Client: The target is a Rap1a immunity protein domain-containing protein from Paracoccaceae: MKYQLAMALTFACSAASADNLSGNELLSICEANGDLAKAGFCLGYVTGVIEGMKWGAASPLLMTGTDASEAERISSVVLGFCSPDSATLGQFVDVVTLHLRNHPADRHGSARLLTQAALRDAFPCSQ

The starting nanobody, numbered sequentially, is: QVQLVESGGGLVQAGGSLRLSCAASGFTYSIPYMYWYRQAPGKEREWVAAINSDTGDTRYADSVKGRFTISRDNAKNTVYLQMNSLKPEDTAVYYCNVLSRGGLFSLKSYWGQGTQVTVSA

Predicted complex (target, then binder):
Amino acid sequence: MKYQLAMALTFACSAASADNLSGNELLSICEANGDLAKAGFCLGYVTGVIEGMKWGAASPLLMTGTDASEAERISSVVLGFCSPDSATLGQFVDVVTLHLRNHPADRHGSARLLTQAALRDAFPCSQ
Amino acid sequence: QVQLVESGGGLVQAGGSLRLSCAASGFTYSIPYMYWYRQAPGKEREWVAAINSDTGDTRYADSVKGRFTISRDNAKNTVYLQMNSLKPEDTAVYYCNVLSRGGLFSLKSYWGQGTQVTVSA
Repeated sequence: MKYQLAMALTFACSAASADNLSGNELLSICEANGDLAKAGFCLGYVTGVIEGMKWGAASPLLMTGTDASEAERISSVVLGFCSPDSATLGQFVDVVTLHLRNHPADRHGSARLLTQAALRDAFPCSQ
Repeated sequence: QVQLVESGGGLVQAGGSLRLSCAASGFTYSIPYMYWYRQAPGKEREWVAAINSDTGDTRYADSVKGRFTISRDNAKNTVYLQMNSLKPEDTAVYYCNVLSRGGLFSLKSYWGQGTQVTVSA
């Protein structure tokens, strides 16, 4: 059979893994005591989602003459969260984990969107 | 210490060419975005060209498309602006601008001192 099936599976695998993680699964992973692989995944997931949202929103602006500080400001407003520069990565994980713990009715939803919701709640933009 | 060293400006007749260089040194982190801006007398600074070093994507202001080419030598952390078919309207101080990582989820902007380009009629 033909090469086309293998190529189709490759693309589907990449897209599906980004959208399939639930808030329930992320919470379980982040709360797995003593499991270094799951602790690493938790930190990497939260970090990757925040990085991807921030620079995904900023990238089009950065290539059209908008300066970096203005692009960052606009991206924060669009995403709905404005974190302090002094916030630590562990603090972001704590914020996300607490939000998941406190919102059981929503945990069946996307971990990516729940991560954004957690940050919106914890670090609202003042305007 | 971070330094941006611009060179290649000068006086040229209309229709001529110049190549600007901006050498970036002293950066601890990668430099994914590099830019050229210009400022003519009595006008606001305007964006001219951008390059994303990671993807190689380039973008140009409409006023310079087809005449100017931005490029980068990643090994030297140097960005270039090849300016062809120069017009008197291109007369300005040209600034190198570099974006580097500044901290967690942020970028920092650095500017050169500028190099004068003068295009005589």

Consultant: All structures and binding effects here are computed, not measured.

Client: What about glycine in place of the nanobody's Ala50 and methionine in place of its Phe105? Ala50 touches the target's Met63, and Phe105 its Thr47, Ile50, Glu51 and Phe92.

Consultant: That is a poorer predicted binder, with no reliable pose. Either mutation might weaken nonpolar packing.

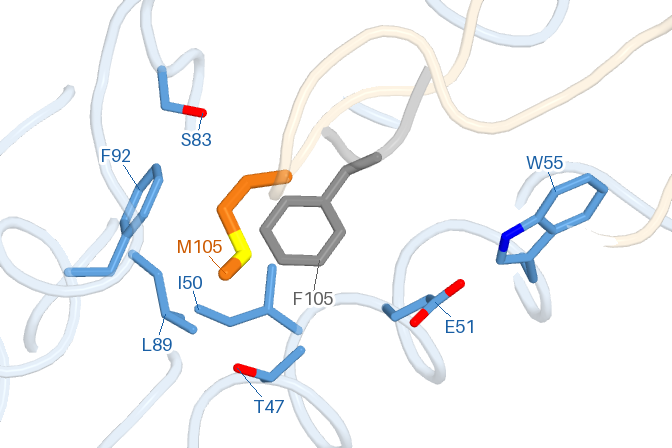
Methionine in place of Phe105 near target Ile50 and Phe92, with old side chains gray, new ones orange and target residues blue. Dashes in these pictures mark polar contacts in a single prediction; the text goes by what most predictions agree on, which may be fewer bonds.

Client: And leucine in place of Tyr33, with glycine in place of Ser106? They respectively contact target Leu62 and Met63, and graze Glu72.

Consultant: Again a poorer predicted binder, lacking a dependable pose. Leucine may cover that hydrophobic pair less well than a ring.

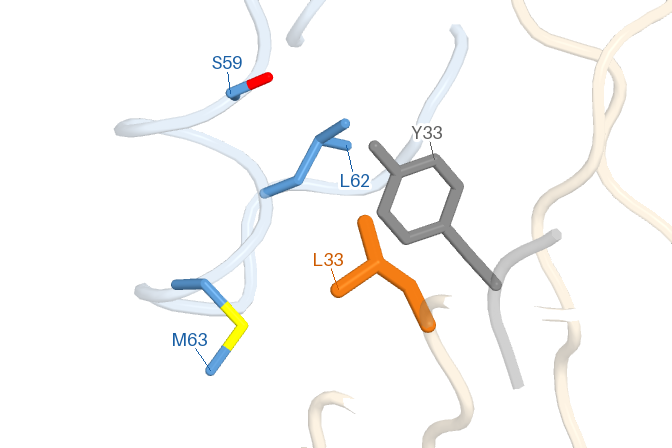
Leucine in place of Tyr33, near target Leu62 and Met63.

Client: Leucine in place of Arg101, and arginine in place of both Gly103 and Lys108? Only Arg101 has a steady contact, a salt bridge to target Glu51.

Consultant: This better predicted binder becomes the running best. Leu101 packs against target Glu51, Lys54 and Trp55, Arg103 brushes Leu89, and Arg108 stays free. Nonpolar packing may outweigh the lost bridge.

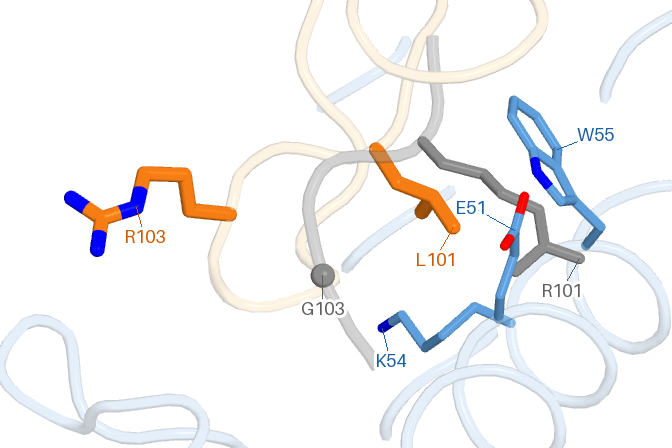
Leucine in place of Arg101 and arginine in place of Gly103, overlaid near target Glu51, Lys54 and Trp55.

Client: Glycine in place of Ser100, Leu104 and Ser106? The serines graze target Trp55 and Glu72; Leu104 rests on Asp85 and Ala87.

Consultant: All three carry forward in a better predicted binder. Gly104's backbone hydrogen-bonds to target Ser83, while the other two still only graze. Added flexibility may let the CDR3 loop settle closer.

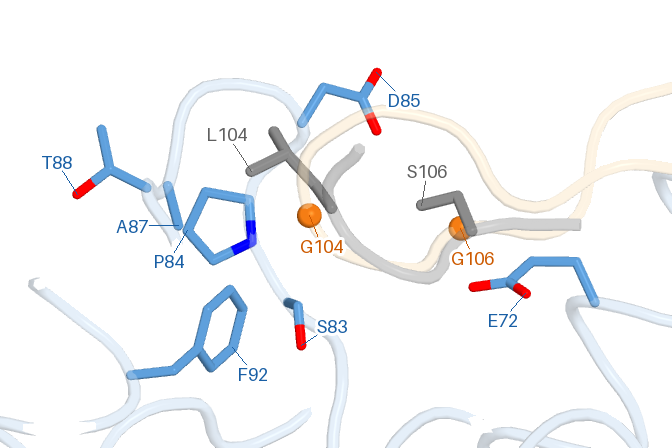
Glycine in place of Leu104 and Ser106, near target Glu72, Ser83 and Asp85.

Client: Valine in place of Pro32, which touches target Trp55, and glycine in place of the nanobody's Thr55, which has no steady contact?

Consultant: The pair gives a far poorer predicted binder. Val32 still meets Trp55 and Gly55 stays free, so the contacts offer no explanation.

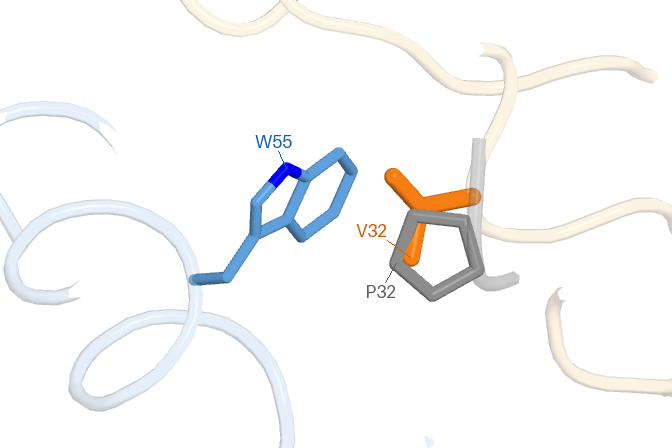
Valine in place of Pro32, beside target Trp55.

Client: Valine in place of Pro32 again, with phenylalanine in place of Tyr29, which lies against target Glu51?

Consultant: This time it is a better predicted binder, and both mutations stay. Val32 keeps Trp55, while Phe29 loses steady contact. The reason is unclear, but valine's outcome evidently depends on its partner mutation.

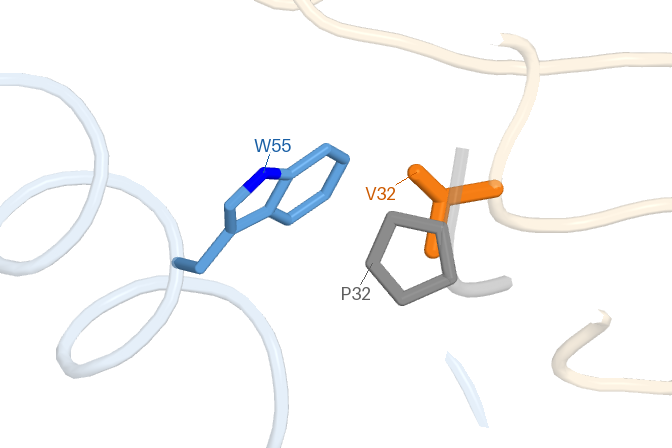
Valine in place of Pro32, with target Trp55.

Client: Serine in place of Val32, valine in place of Leu107, and aspartate in place of Ser109? Val32 touches target Trp55 and Ser109 grazes Ala68. Leu107 contacts Trp55, Ala58, Ala71 and Glu72, with a backbone hydrogen bond to Glu72.

Consultant: They make a poorer predicted binder. Ser32 keeps Trp55, and Asp109 meets Ala68. Val107 retains the bond but trades Ala58 and Ala71 for Ala68, perhaps filling the site less well.

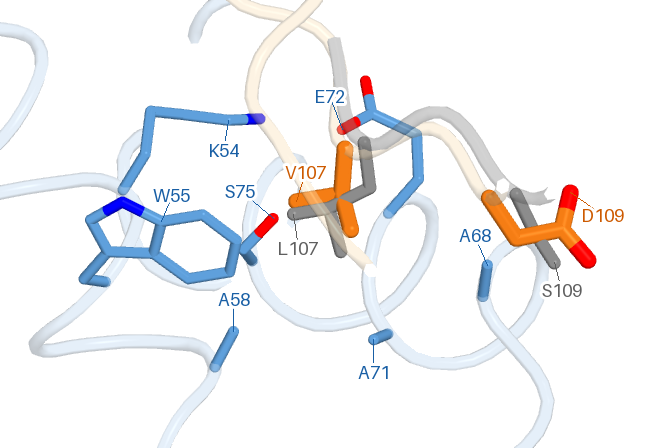
Valine in place of Leu107 and aspartate in place of Ser109, near target Trp55, Ala68 and Glu72.

Client: Phenylalanine in place of Tyr33 and Tyr35, and alanine in place of Leu101? Tyr33 covers target Trp55, Leu62 and Met63, Tyr35 hydrogen-bonds to Leu62's backbone, and Leu101 contacts Glu51, Lys54 and Trp55.

Consultant: A far poorer predicted binder results, with no trustworthy pose. Phenylalanine lacks the hydroxyl for that bond and alanine offers little packing; either could matter.

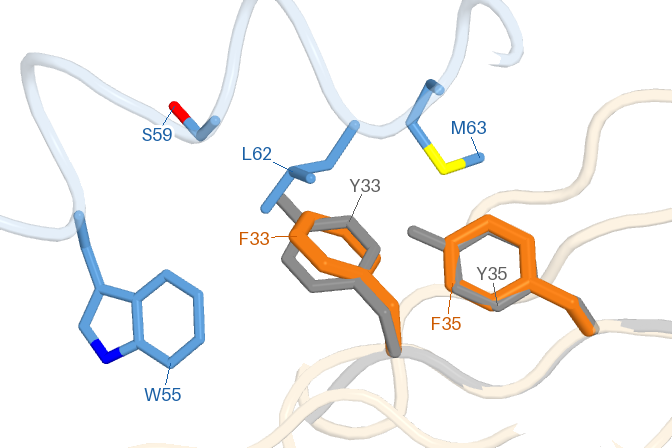
Phenylalanine in place of Tyr33 and Tyr35, overlaid on the earlier pose near target Leu62 and Met63.

Client: Tryptophan in place of Tyr33, glycine in place of Asp57, and alanine in place of Thr58? The latter two brush target Met63, beside Tyr33.

Consultant: This is a far poorer predicted binder. All three positions disengage, Tyr35's hydrogen bond goes, and the nanobody's Ala50 and Arg59 leave Met63. Losing that patch probably explains it.

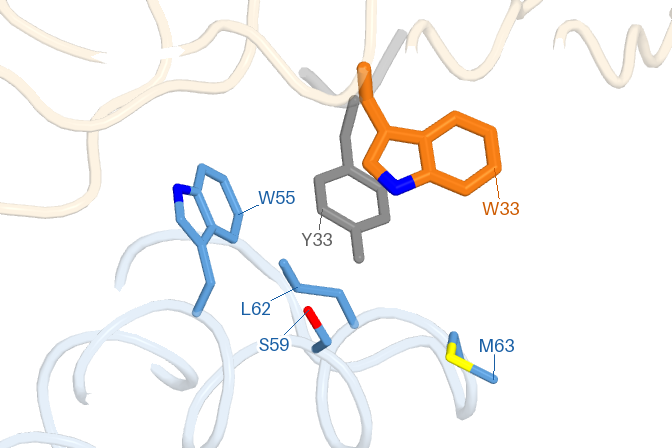
Tryptophan in place of Tyr33, with target Trp55, Leu62 and Met63.

Client: Lysine in place of Gly106, which grazes target Glu72, and phenylalanine in place of Leu107, which sits against Trp55, Ala58, Ala71 and Glu72?

Consultant: The running best passes to this better predicted binder. Lys106 forms a salt bridge with target Glu72, touches Asp85 and hydrogen-bonds to Ser83's backbone. Phe107 adds Lys54 and Ala68. A positive charge likely suits these acidic neighbors, though the ring may contribute.

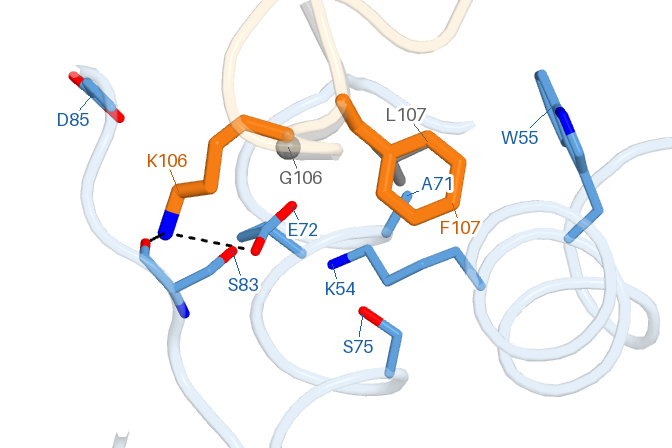
Lysine in place of Gly106 and phenylalanine in place of Leu107, near target Trp55, Glu72 and Asp85.

Client: Tryptophan in place of Tyr33, on target Trp55, Leu62 and Met63, now with glutamine in place of Arg59, on Met63?

Consultant: It is a comparable predicted binder, so the running best stands. Both positions keep their contacts, though Ala50 loses Met63. Tryptophan can fit, so its earlier loss may reflect its partners or background.

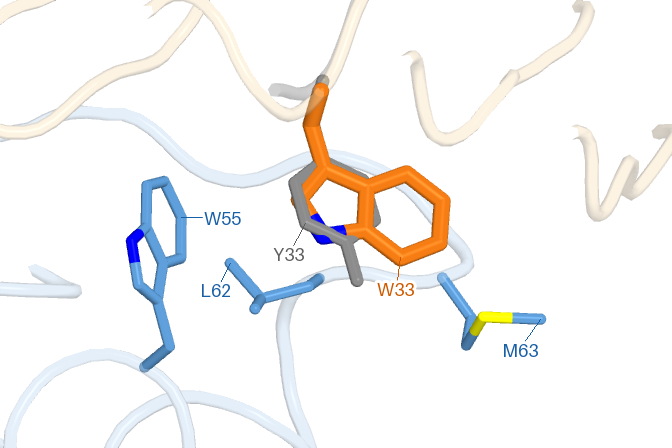
Tryptophan in place of Tyr33, near target Leu62 and Met63.

Client: Arginine in place of Phe105 and asparagine in place of Ser109? Phe105 contacts target Thr47, Ile50, Glu51, Leu89 and Phe92, its backbone bonding to Lys54; Ser109 grazes Asp67 and Ala68.

Consultant: The design is about as good a predicted binder, and is not kept. Arg105 retains all but Thr47 and forms a salt bridge with Glu51; Asn109 hydrogen-bonds to Ala68's backbone. Lys106's bridge moves from Glu72 to Asp85. Gains and losses may cancel.

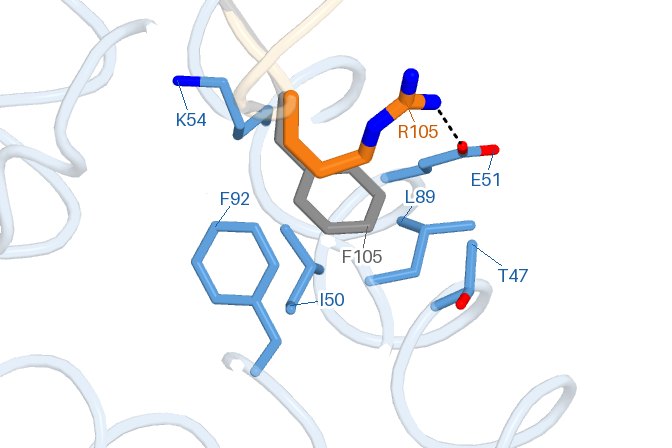
Arginine in place of Phe105, near target Ile50, Glu51 and Phe92.

Client: Alanine in place of Asn97, which grazes target Thr66, and glutamine in place of Phe107, nestled between Trp55 and Glu72?

Consultant: That yields a far poorer predicted binder, in a different pose. Ala97 has no steady contact, and Gln107 lands on target Gly40. A polar amide may suit the original, largely nonpolar site badly.

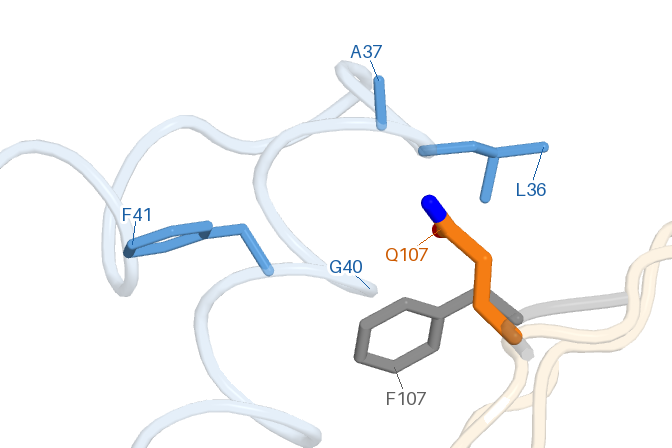
Glutamine in place of Phe107, with the old binder overlaid on the new pose near target Gly40 and Phe41.

Client: Isoleucine in place of Leu99, which touches target Trp55 and Ala68, and alanine in place of neighboring Phe107?

Consultant: Another far poorer predicted binder. Ile99 adds target Leu62, but Ala107 keeps only its backbone bond to Glu72. The emptied site is the likelier cause.

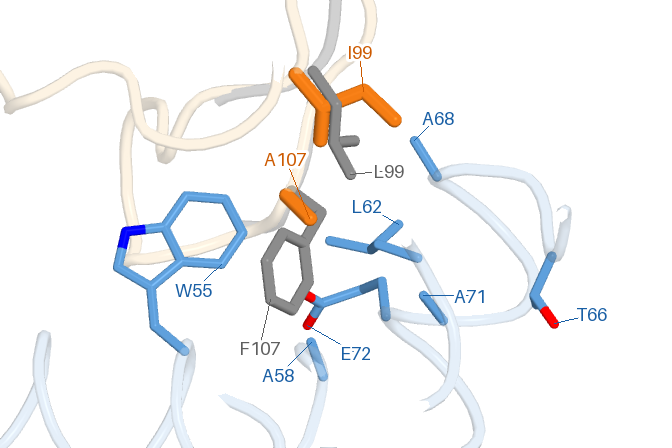
Isoleucine in place of Leu99 and alanine in place of Phe107, near target Trp55, Ala68 and Glu72.

Client: Glycine in place of the nanobody's uncontacted Thr55, and leucine in place of Phe107, on target Lys54, Trp55, Ala58, Ala68, Ala71 and Glu72?

Consultant: Both are kept, giving a better predicted binder. Gly55 stays free, and Leu107 holds Trp55, Ala71 and Glu72. The nanobody's Asp57 now packs on target Met63, and Lys106 bridges to Asp85. Those shifts may help, and the ring appears dispensable.

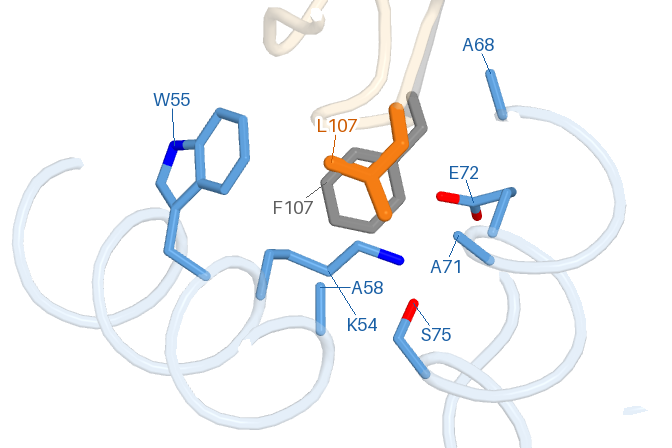
Leucine in place of Phe107, near target Trp55, Ala71 and Glu72.

Client: Phenylalanine in place of Leu99, isoleucine in place of Gly104, and serine in place of Lys106? Leu99 touches target Trp55 and Ala68, the other two bond to Ser83, and Lys106 pairs with Asp85.

Consultant: With these it is a far poorer predicted binder, without a credible pose. Serine cannot form the salt bridge, and the bulkier residues may crowd the loop.

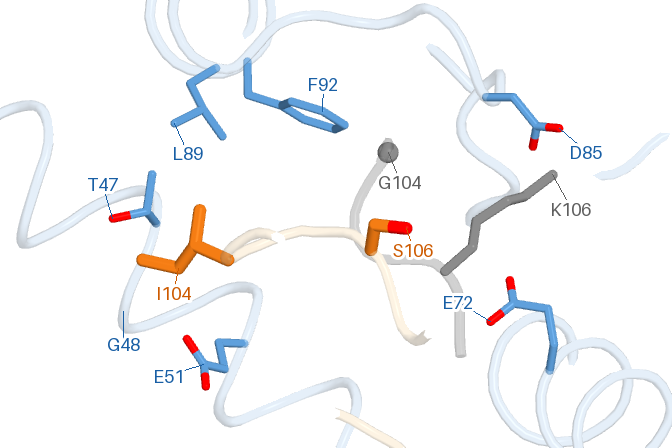
Isoleucine in place of Gly104 and serine in place of Lys106, overlaid on the earlier pose near target Glu72 and Asp85.

Client: Serine in place of Phe105, on target Ile50, Leu89 and Phe92, and threonine in place of Leu107, on Trp55, Ala71 and Glu72?

Consultant: The outcome is a far poorer predicted binder whose pose is uncertain. Small polar side chains probably leave both sites underfilled.

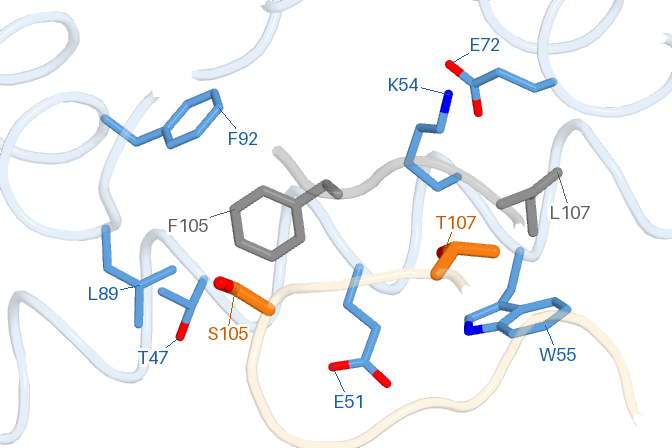
Serine in place of Phe105 and threonine in place of Leu107, overlaid on the earlier pose near target Trp55 and Phe92.

Client: Isoleucine in place of Asn52, which grazes target Met63, and tryptophan in place of Asp57, which packs against it?

Consultant: This too is a far poorer predicted binder, with no reliable placement. Extra bulk may crowd Met63 or distort CDR2.

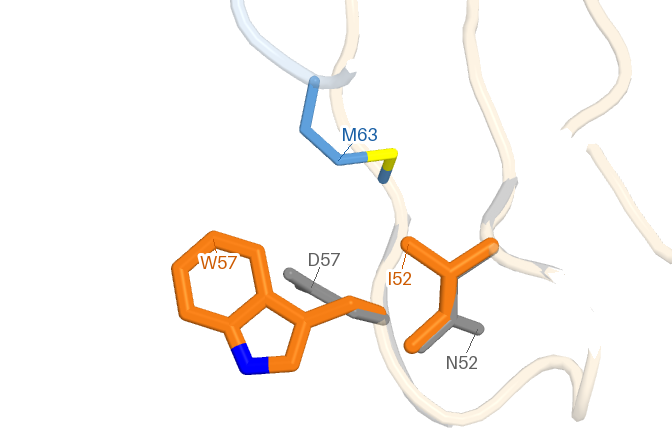
Isoleucine in place of Asn52 and tryptophan in place of Asp57, overlaid on the earlier pose near target Met63.

Client: Which design comes out best?

Consultant: The one combining Gly55 with restored Leu107, a far better predicted binder than the start, with a confidently modelled interface: QVQLVESGGGLVQAGGSLRLSCAASGFTFSIVYMYWYRQAPGKEREWVAAINSDGGDTRYADSVKGRFTISRDNAKNTVYLQMNSLKPEDTAVYYCNVLGLGRGFKLRSYWGQGTQVTVSA

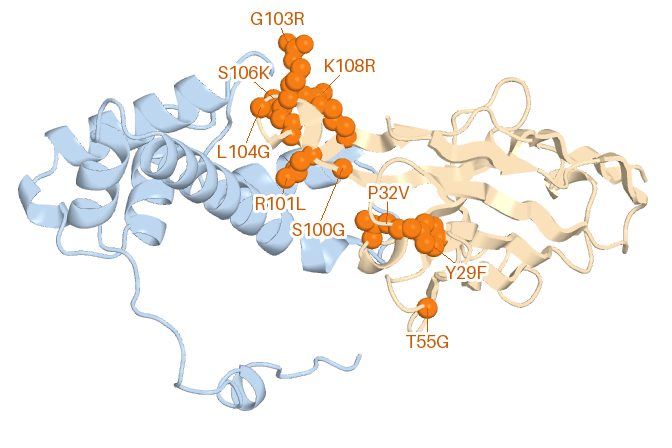
The final complex, with the target pale blue, the binder pale orange and side chains that differ from the start as orange spheres.

Client: What does this target want from a binder?

Consultant: The predictions favor leucine or phenylalanine at nanobody position 107 and leucines at 99 and 101, all against target Trp55. Position 105 suits phenylalanine, or a long arginine, against target Ile50, Leu89 and Phe92. They also favor Gly104 and Lys106 beside target Ser83, Glu72 and Asp85, an aromatic ring at 33 over Leu62 and Met63, and Tyr35's hydroxyl for Leu62's backbone.

They argue against small residues at 105, small or polar ones at 107, and added bulk at 52 and 57. Since mutations always came in groups, each preference remains an inference.